The target is a CRM domain-containing protein from Archaeoglobi, possibly just one domain of the full protein.

Target sequence: MKDVVTINVGKNGVTESLINEINFLLEKRGAVKVRMLRNFRESSGKDKKELAREIASKVKGRLVDFRGFVLTFER

The site spans a helical stretch (Lys48, Lys49, Ala52, Arg53, Ala56), a strand from Arg62 to Arg67, and loop residues Val59, Lys60, Gly61 and Gly68. The binder is a 73-residue helical miniprotein that meets it mainly through its second helix.

Starting binder: NKIKKLIKEFLKEIKKVKKTANPTIYVELILIDDDVQELRKKLDAGGDEEDIEKELKKEYKKFKKYVKLQEQQ

Predicted starting complex, target first:
Amino acid sequence: MKDVVTINVGKNGVTESLINEINFLLEKRGAVKVRMLRNFRESSGKDKKELAREIASKVKGRLVDFRGFVLTFER
Amino acid sequence: NKIKKLIKEFLKEIKKVKKTANPTIYVELILIDDDVQELRKKLDAGGDEEDIEKELKKEYKKFKKYVKLQEQQ
Repeated sequence: MKDVVTINVGKNGVTESLINEINFLLEKRGAVKVRMLRNFRESSGKDKKELAREIASKVKGRLVDFRGFVLTFER
Repeated sequence: NKIKKLIKEFLKEIKKVKKTANPTIYVELILIDDDVQELRKKLDAGGDEEDIEKELKKEYKKFKKYVKLQEQQ
């Protein structure tokens, strides 16, 4: 994946606004990276795999990579 | 190293199955791939090989379960 835009998920979590932005970038650019920041991970009380599944279920794209705390989606 | 070879072969199998996996199984394969990569990092850092191999076998069992589910669809 070349120059893929990265969107951070912070203390506000996985909001409708965030999902809309992710889906918009997927449509416009074909791919997007989503980084789960520490404050999000710590506030959620869930492990990283559970969080990855939740985000993937809401994104209009395919999860193609998961490394550390960064998800890569492609249209 | 035996465990490094097992990891290399496991990652190849995951990559192959991902090509035909349905969306739900595909996500689980991505998560298993990450688990295996973390075990490789532990191995490279001098982690306990017996513990790493045990965890690798658990991941492989989970992987084979998803392969079987994929074949039943």

All structures and binding effects here are computed, not measured, and may be mistaken. Each mutant is compared with the baseline, the best design up to that point.

## Mutant 1: position 28

Arginine in place of binder Glu28 gives a predicted loss. The glutamate lies against target Arg53 and forms a salt bridge with it. The mutant has no reliable pose, plausibly because two positive charges now meet.

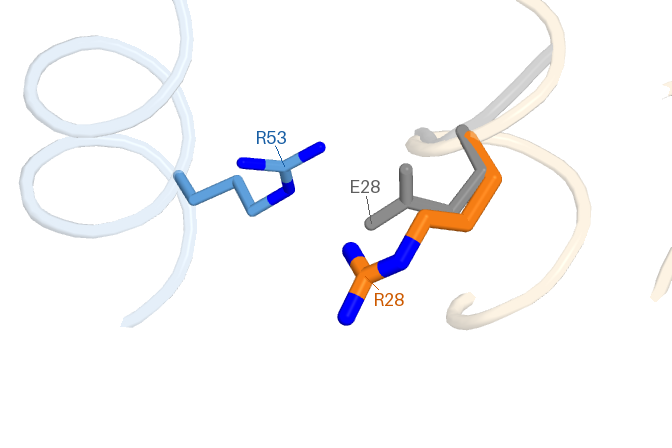
Arginine for Glu28, overlaid on the earlier pose by Arg53, with the old side chain gray, the new one orange and target residues blue. These views use one predicted model apiece and draw its polar contacts as dashes; a bond that most other predictions lack is treated as absent in the text.

## Mutant 2: position 31

With arginine in place of Leu31, the binder is predicted to bind worse. The leucine nestles among target Lys49, Arg53 and Phe66, whose carbon chains and ring offer a nonpolar surface. A positive charge probably fits badly there, and the mutant's placement is uncertain.

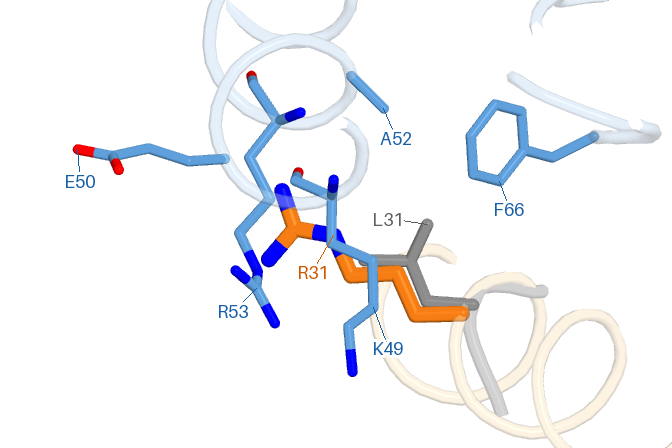
Arginine for Leu31, overlaid on the earlier pose near target Lys49, Arg53 and Phe66.

## Mutant 3: position 34

Glutamate in place of Asp34 brings a large predicted gain. Both acids pair with target Lys48 and touch Phe66. Glutamate, one carbon longer, also packs and forms a salt bridge with Arg67 and hydrogen-bonds to the Gly68 backbone, so reach likely explains the gain. This becomes the baseline.

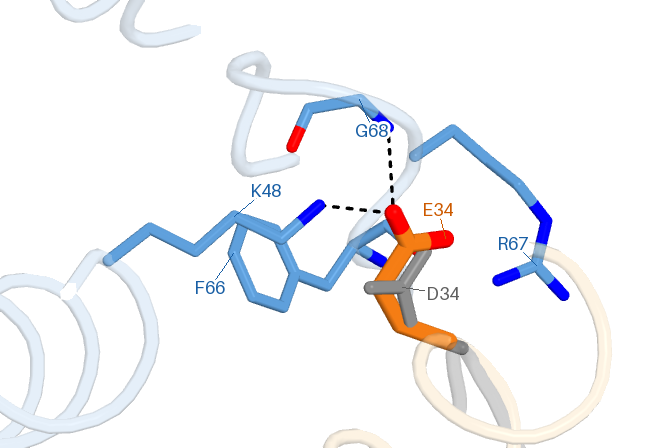
Glutamate for Asp34, with target Lys48, Phe66, Arg67 and Gly68.

## Mutant 4: position 38

Arginine in place of Glu38 is far inferior by the score. The glutamate forms a salt bridge with target Lys48. Reversing the charge presumably turns attraction into repulsion, though the mutant yields no dependable pose to inspect.

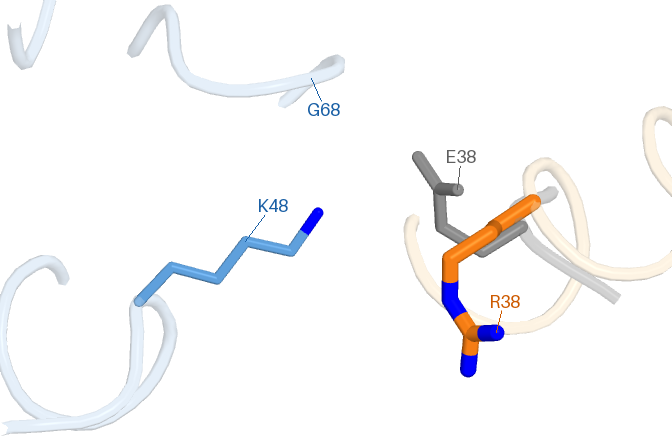
Arginine for Glu38, near target Lys48 and Gly68.

## Mutant 5: position 30

Threonine in place of Ile30 is predicted to bind better. Isoleucine lies along the target strand from Leu63 to Phe66. Threonine touches only Leu63 and Asp65 but adds a hydrogen bond to the Leu63 backbone.

Elsewhere, binder Lys18 bonds to the Val64 backbone and Tyr26 gains contact with Leu63 and Val64, while Glu34 loses Arg67 and Gly68. Hydrogen bonding along the strand seems to outweigh these losses. Thr30 is carried forward.

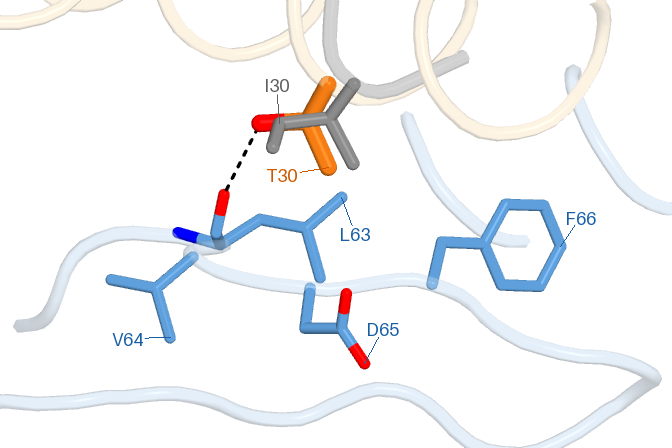
Threonine for Ile30, beside target Leu63, Val64, Asp65 and Phe66.

## Mutant 6: position 26

A predicted loss follows from histidine in place of Tyr26. Tyrosine rests on target Arg62, Leu63 and Val64. Histidine keeps Arg62 and Val64 but trades packing on Leu63 for a hydrogen bond to its backbone. Nonpolar contact may be worth more at this position.

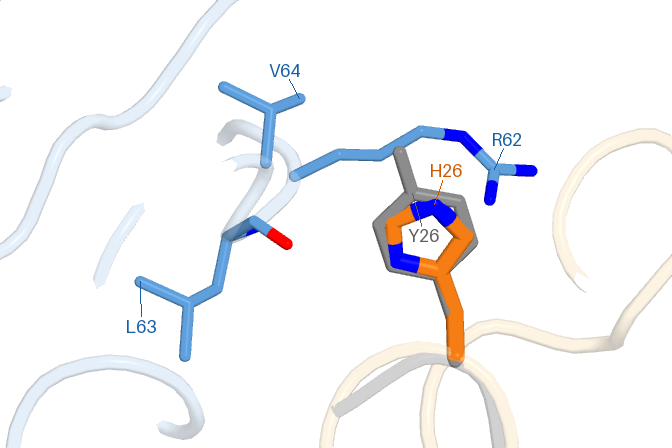
Histidine for Tyr26, with target Arg62, Leu63 and Val64.

## Mutant 7: positions 28 and 33

Aspartate in place of Glu28, together with tryptophan in place of Asp33, produces a large predicted loss. The shorter acid keeps the salt bridge to target Arg53 but no longer packs against it. Asp33 pairs with Arg67, albeit close to the like-charged Asp65, whereas tryptophan finds no lasting partner. Binder Gln37 also leaves Arg67. Either substitution could be responsible.

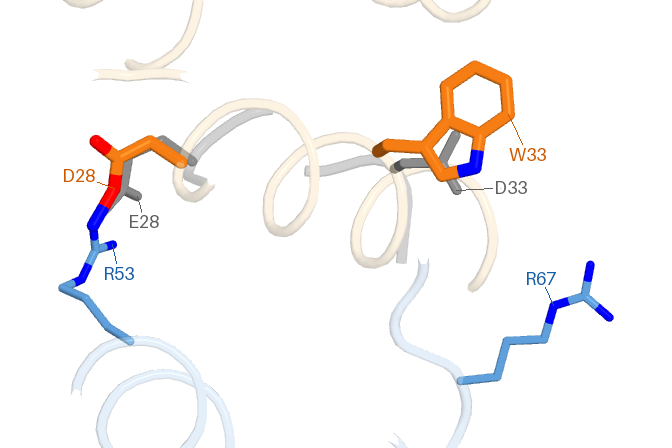
Aspartate for Glu28 and tryptophan for Asp33, with target Arg53 and Arg67.

## Mutant 8: position 28

Serine in place of Glu28 is inferior by the score. It still hydrogen-bonds to target Arg53, but the salt bridge and packing are gone. A small neutral group appears to be a poor stand-in for a long acid.

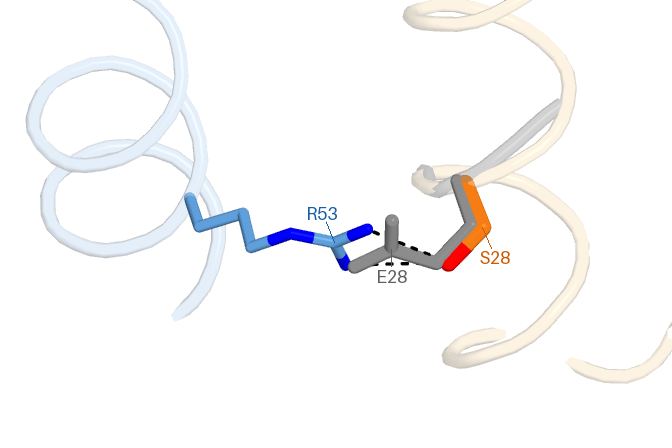
Serine for Glu28, next to target Arg53.

## Mutant 9: position 31

With alanine in place of Leu31, the design is predicted to bind much worse. No trustworthy pose emerges. A methyl group probably cannot fill the space leucine occupies among target Lys49, Arg53 and Phe66, suggesting that bulk matters as well as nonpolar character.

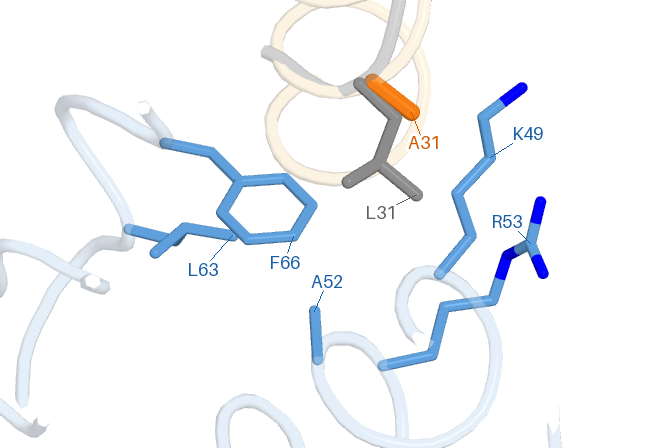
Alanine for Leu31, overlaid on the earlier pose near target Lys49, Ala52, Arg53, Leu63 and Phe66.

## Mutant 10: positions 26 and 33

Leucine in place of Tyr26 and arginine in place of Asp33 are together superior by the score. Leucine keeps target Arg62 and Leu63 but gives up Val64. Arginine swaps the charge relationships at 33, pairing with Asp65 while sitting near the positive Arg67.

Binder Thr30 now touches Phe66, and Glu34 recovers its packing on Arg67 and its bond to the Gly68 backbone, although Gln37 loses Arg67. The credit cannot be divided, and both substitutions enter the baseline.

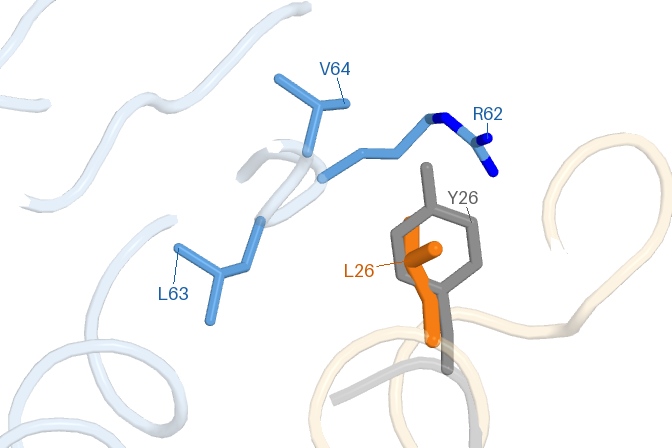
Leucine for Tyr26, with target Arg62, Leu63 and Val64.

## Mutant 11: position 2

Leucine in place of Lys2 leaves predicted binding about the same. Neither side chain, in the binder's first helix, makes steady contact with the target. Lys2 stays.

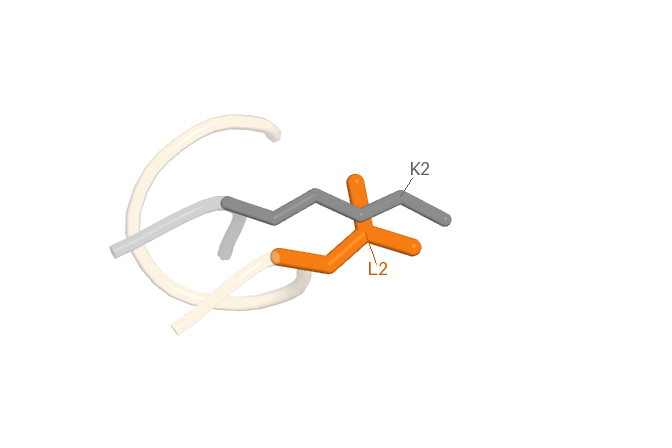
Leucine for Lys2, with no target residue near enough to draw.

## Mutant 12: positions 31 and 34

Combining glutamine in place of Leu31 with aspartate in place of Glu34 causes a large predicted loss. The mutant cannot be placed with confidence. Glutamine brings a polar group to the patch by target Phe66, and aspartate shortens the acid that spans Lys48 to Gly68. Both plausibly contribute.

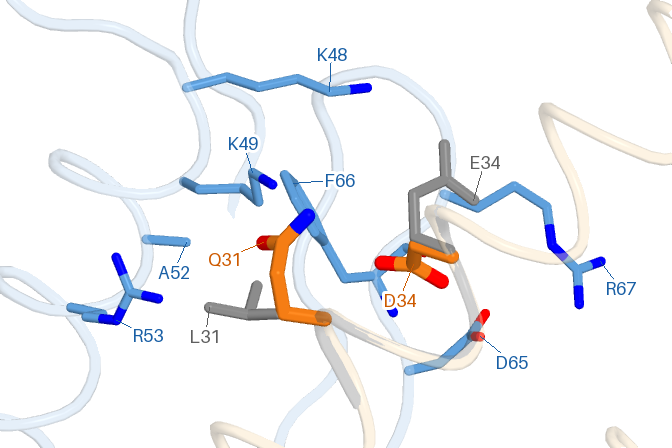
Glutamine for Leu31 and aspartate for Glu34, overlaid on the earlier pose near target Lys48, Lys49, Arg53, Phe66 and Arg67.

## Mutant 13: position 26

Methionine in place of Leu26 is predicted to bind worse. Leucine sits against target Arg62 and Leu63, which methionine only grazes. Being nonpolar seems insufficient unless the shape also fits.

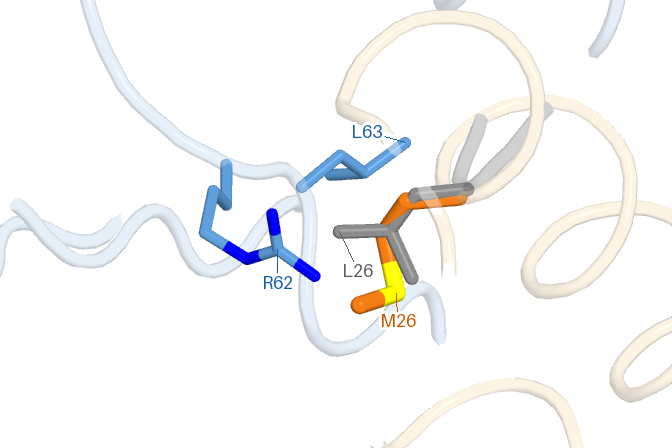
Methionine for Leu26, beside target Arg62 and Leu63.

## Mutant 14: positions 31 and 38

The mutant with alanine in place of Leu31 and serine in place of Glu38 is far inferior by the score. Its pose is unresolved. Glu38 only brushes target Lys48 in this baseline, while Leu31 still packs among Lys49, Arg53 and Phe66. Alanine alone was very costly on an earlier baseline, so it may suffice to explain this result.

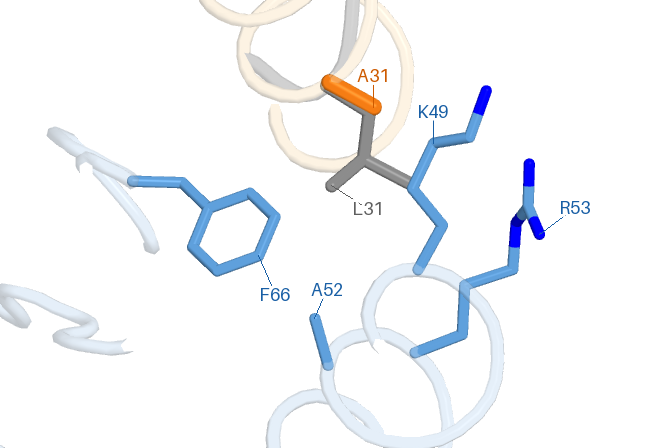
Alanine for Leu31, overlaid on the earlier pose near target Lys49, Ala52, Arg53 and Phe66.

## Mutant 15: positions 23 and 55

Lysine in place of both Pro23 and Glu55 yields a predicted gain. Proline has no steady target contact, whereas Lys23, in the second helix, hydrogen-bonds to the backbone of target Val59. Position 55, in the third helix, engages the target in neither form. The new bond is a plausible cause, but neither substitution is tested alone. Both are kept.

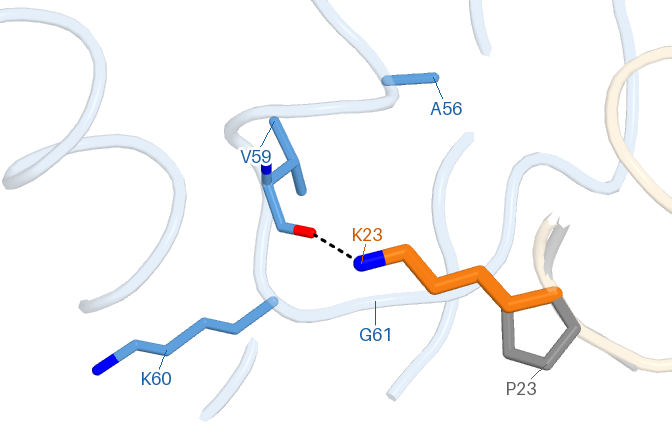
Lysine for Pro23, near target Ala56, Val59, Lys60 and Gly61.

## Mutant 16: position 62

Glutamine in place of binder Lys62 is about level by the score. It removes a positive charge near target Lys49 and makes no steady contact itself, while binder Lys23 comes to touch Gly61. The repulsion apparently costs little, and the baseline stands.

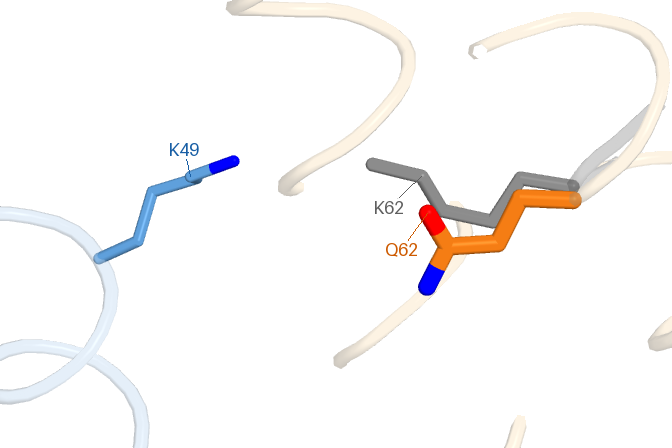
Glutamine for Lys62, with target Lys49.

## Mutant 17: position 4

With leucine in place of Lys4, predicted binding is essentially unchanged. Neither residue at this first-helix position holds a contact with the target, and the substitution is not kept.

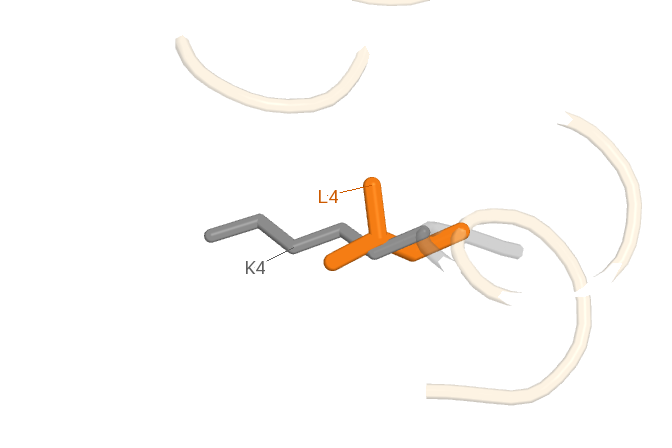
Leucine for Lys4, with no target residue within drawing range.

## The final design and what the target wants

The best design is mutant 15, which carries Lys23, Leu26, Thr30, Arg33, Glu34 and Lys55. It is predicted to bind far better than the start, with a confidently modelled interface.

Final binder: NKIKKLIKEFLKEIKKVKKTANKTILVELTLIREDVQELRKKLDAGGDEEDIEKKLKKEYKKFKKYVKLQEQQ

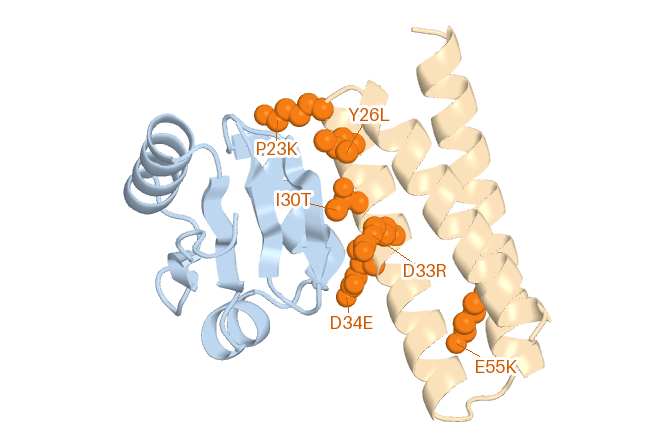
The final complex, with the target pale blue, the binder pale orange and side chains that differ from the start as orange spheres.

The predictions favor a helix with leucine at 31, filling the patch among target Lys49, Arg53 and Phe66. Around it they favor long acids: Glu28 for Arg53, and Glu34 for Lys48 with reach toward Arg67 and Gly68. Binder Asp35 pairs with Lys49 and Val27 packs on Ala56 and Leu63, though neither is varied.

Along the target strand, the predictions favor threonine at 30, bonding to backbone, and a well-fitting nonpolar side chain at 26. Leu26, Arg33 (paired with Asp65) and Lys23 (bonded to Val59) are all favored only as parts of double substitutions.

They argue against arginine at 28, 31 or 38, shrinking 28 or 31, shortening the acid at 34, and histidine or methionine at 26. The substitutions tried at binder positions 2, 4 and 62 make little predicted difference.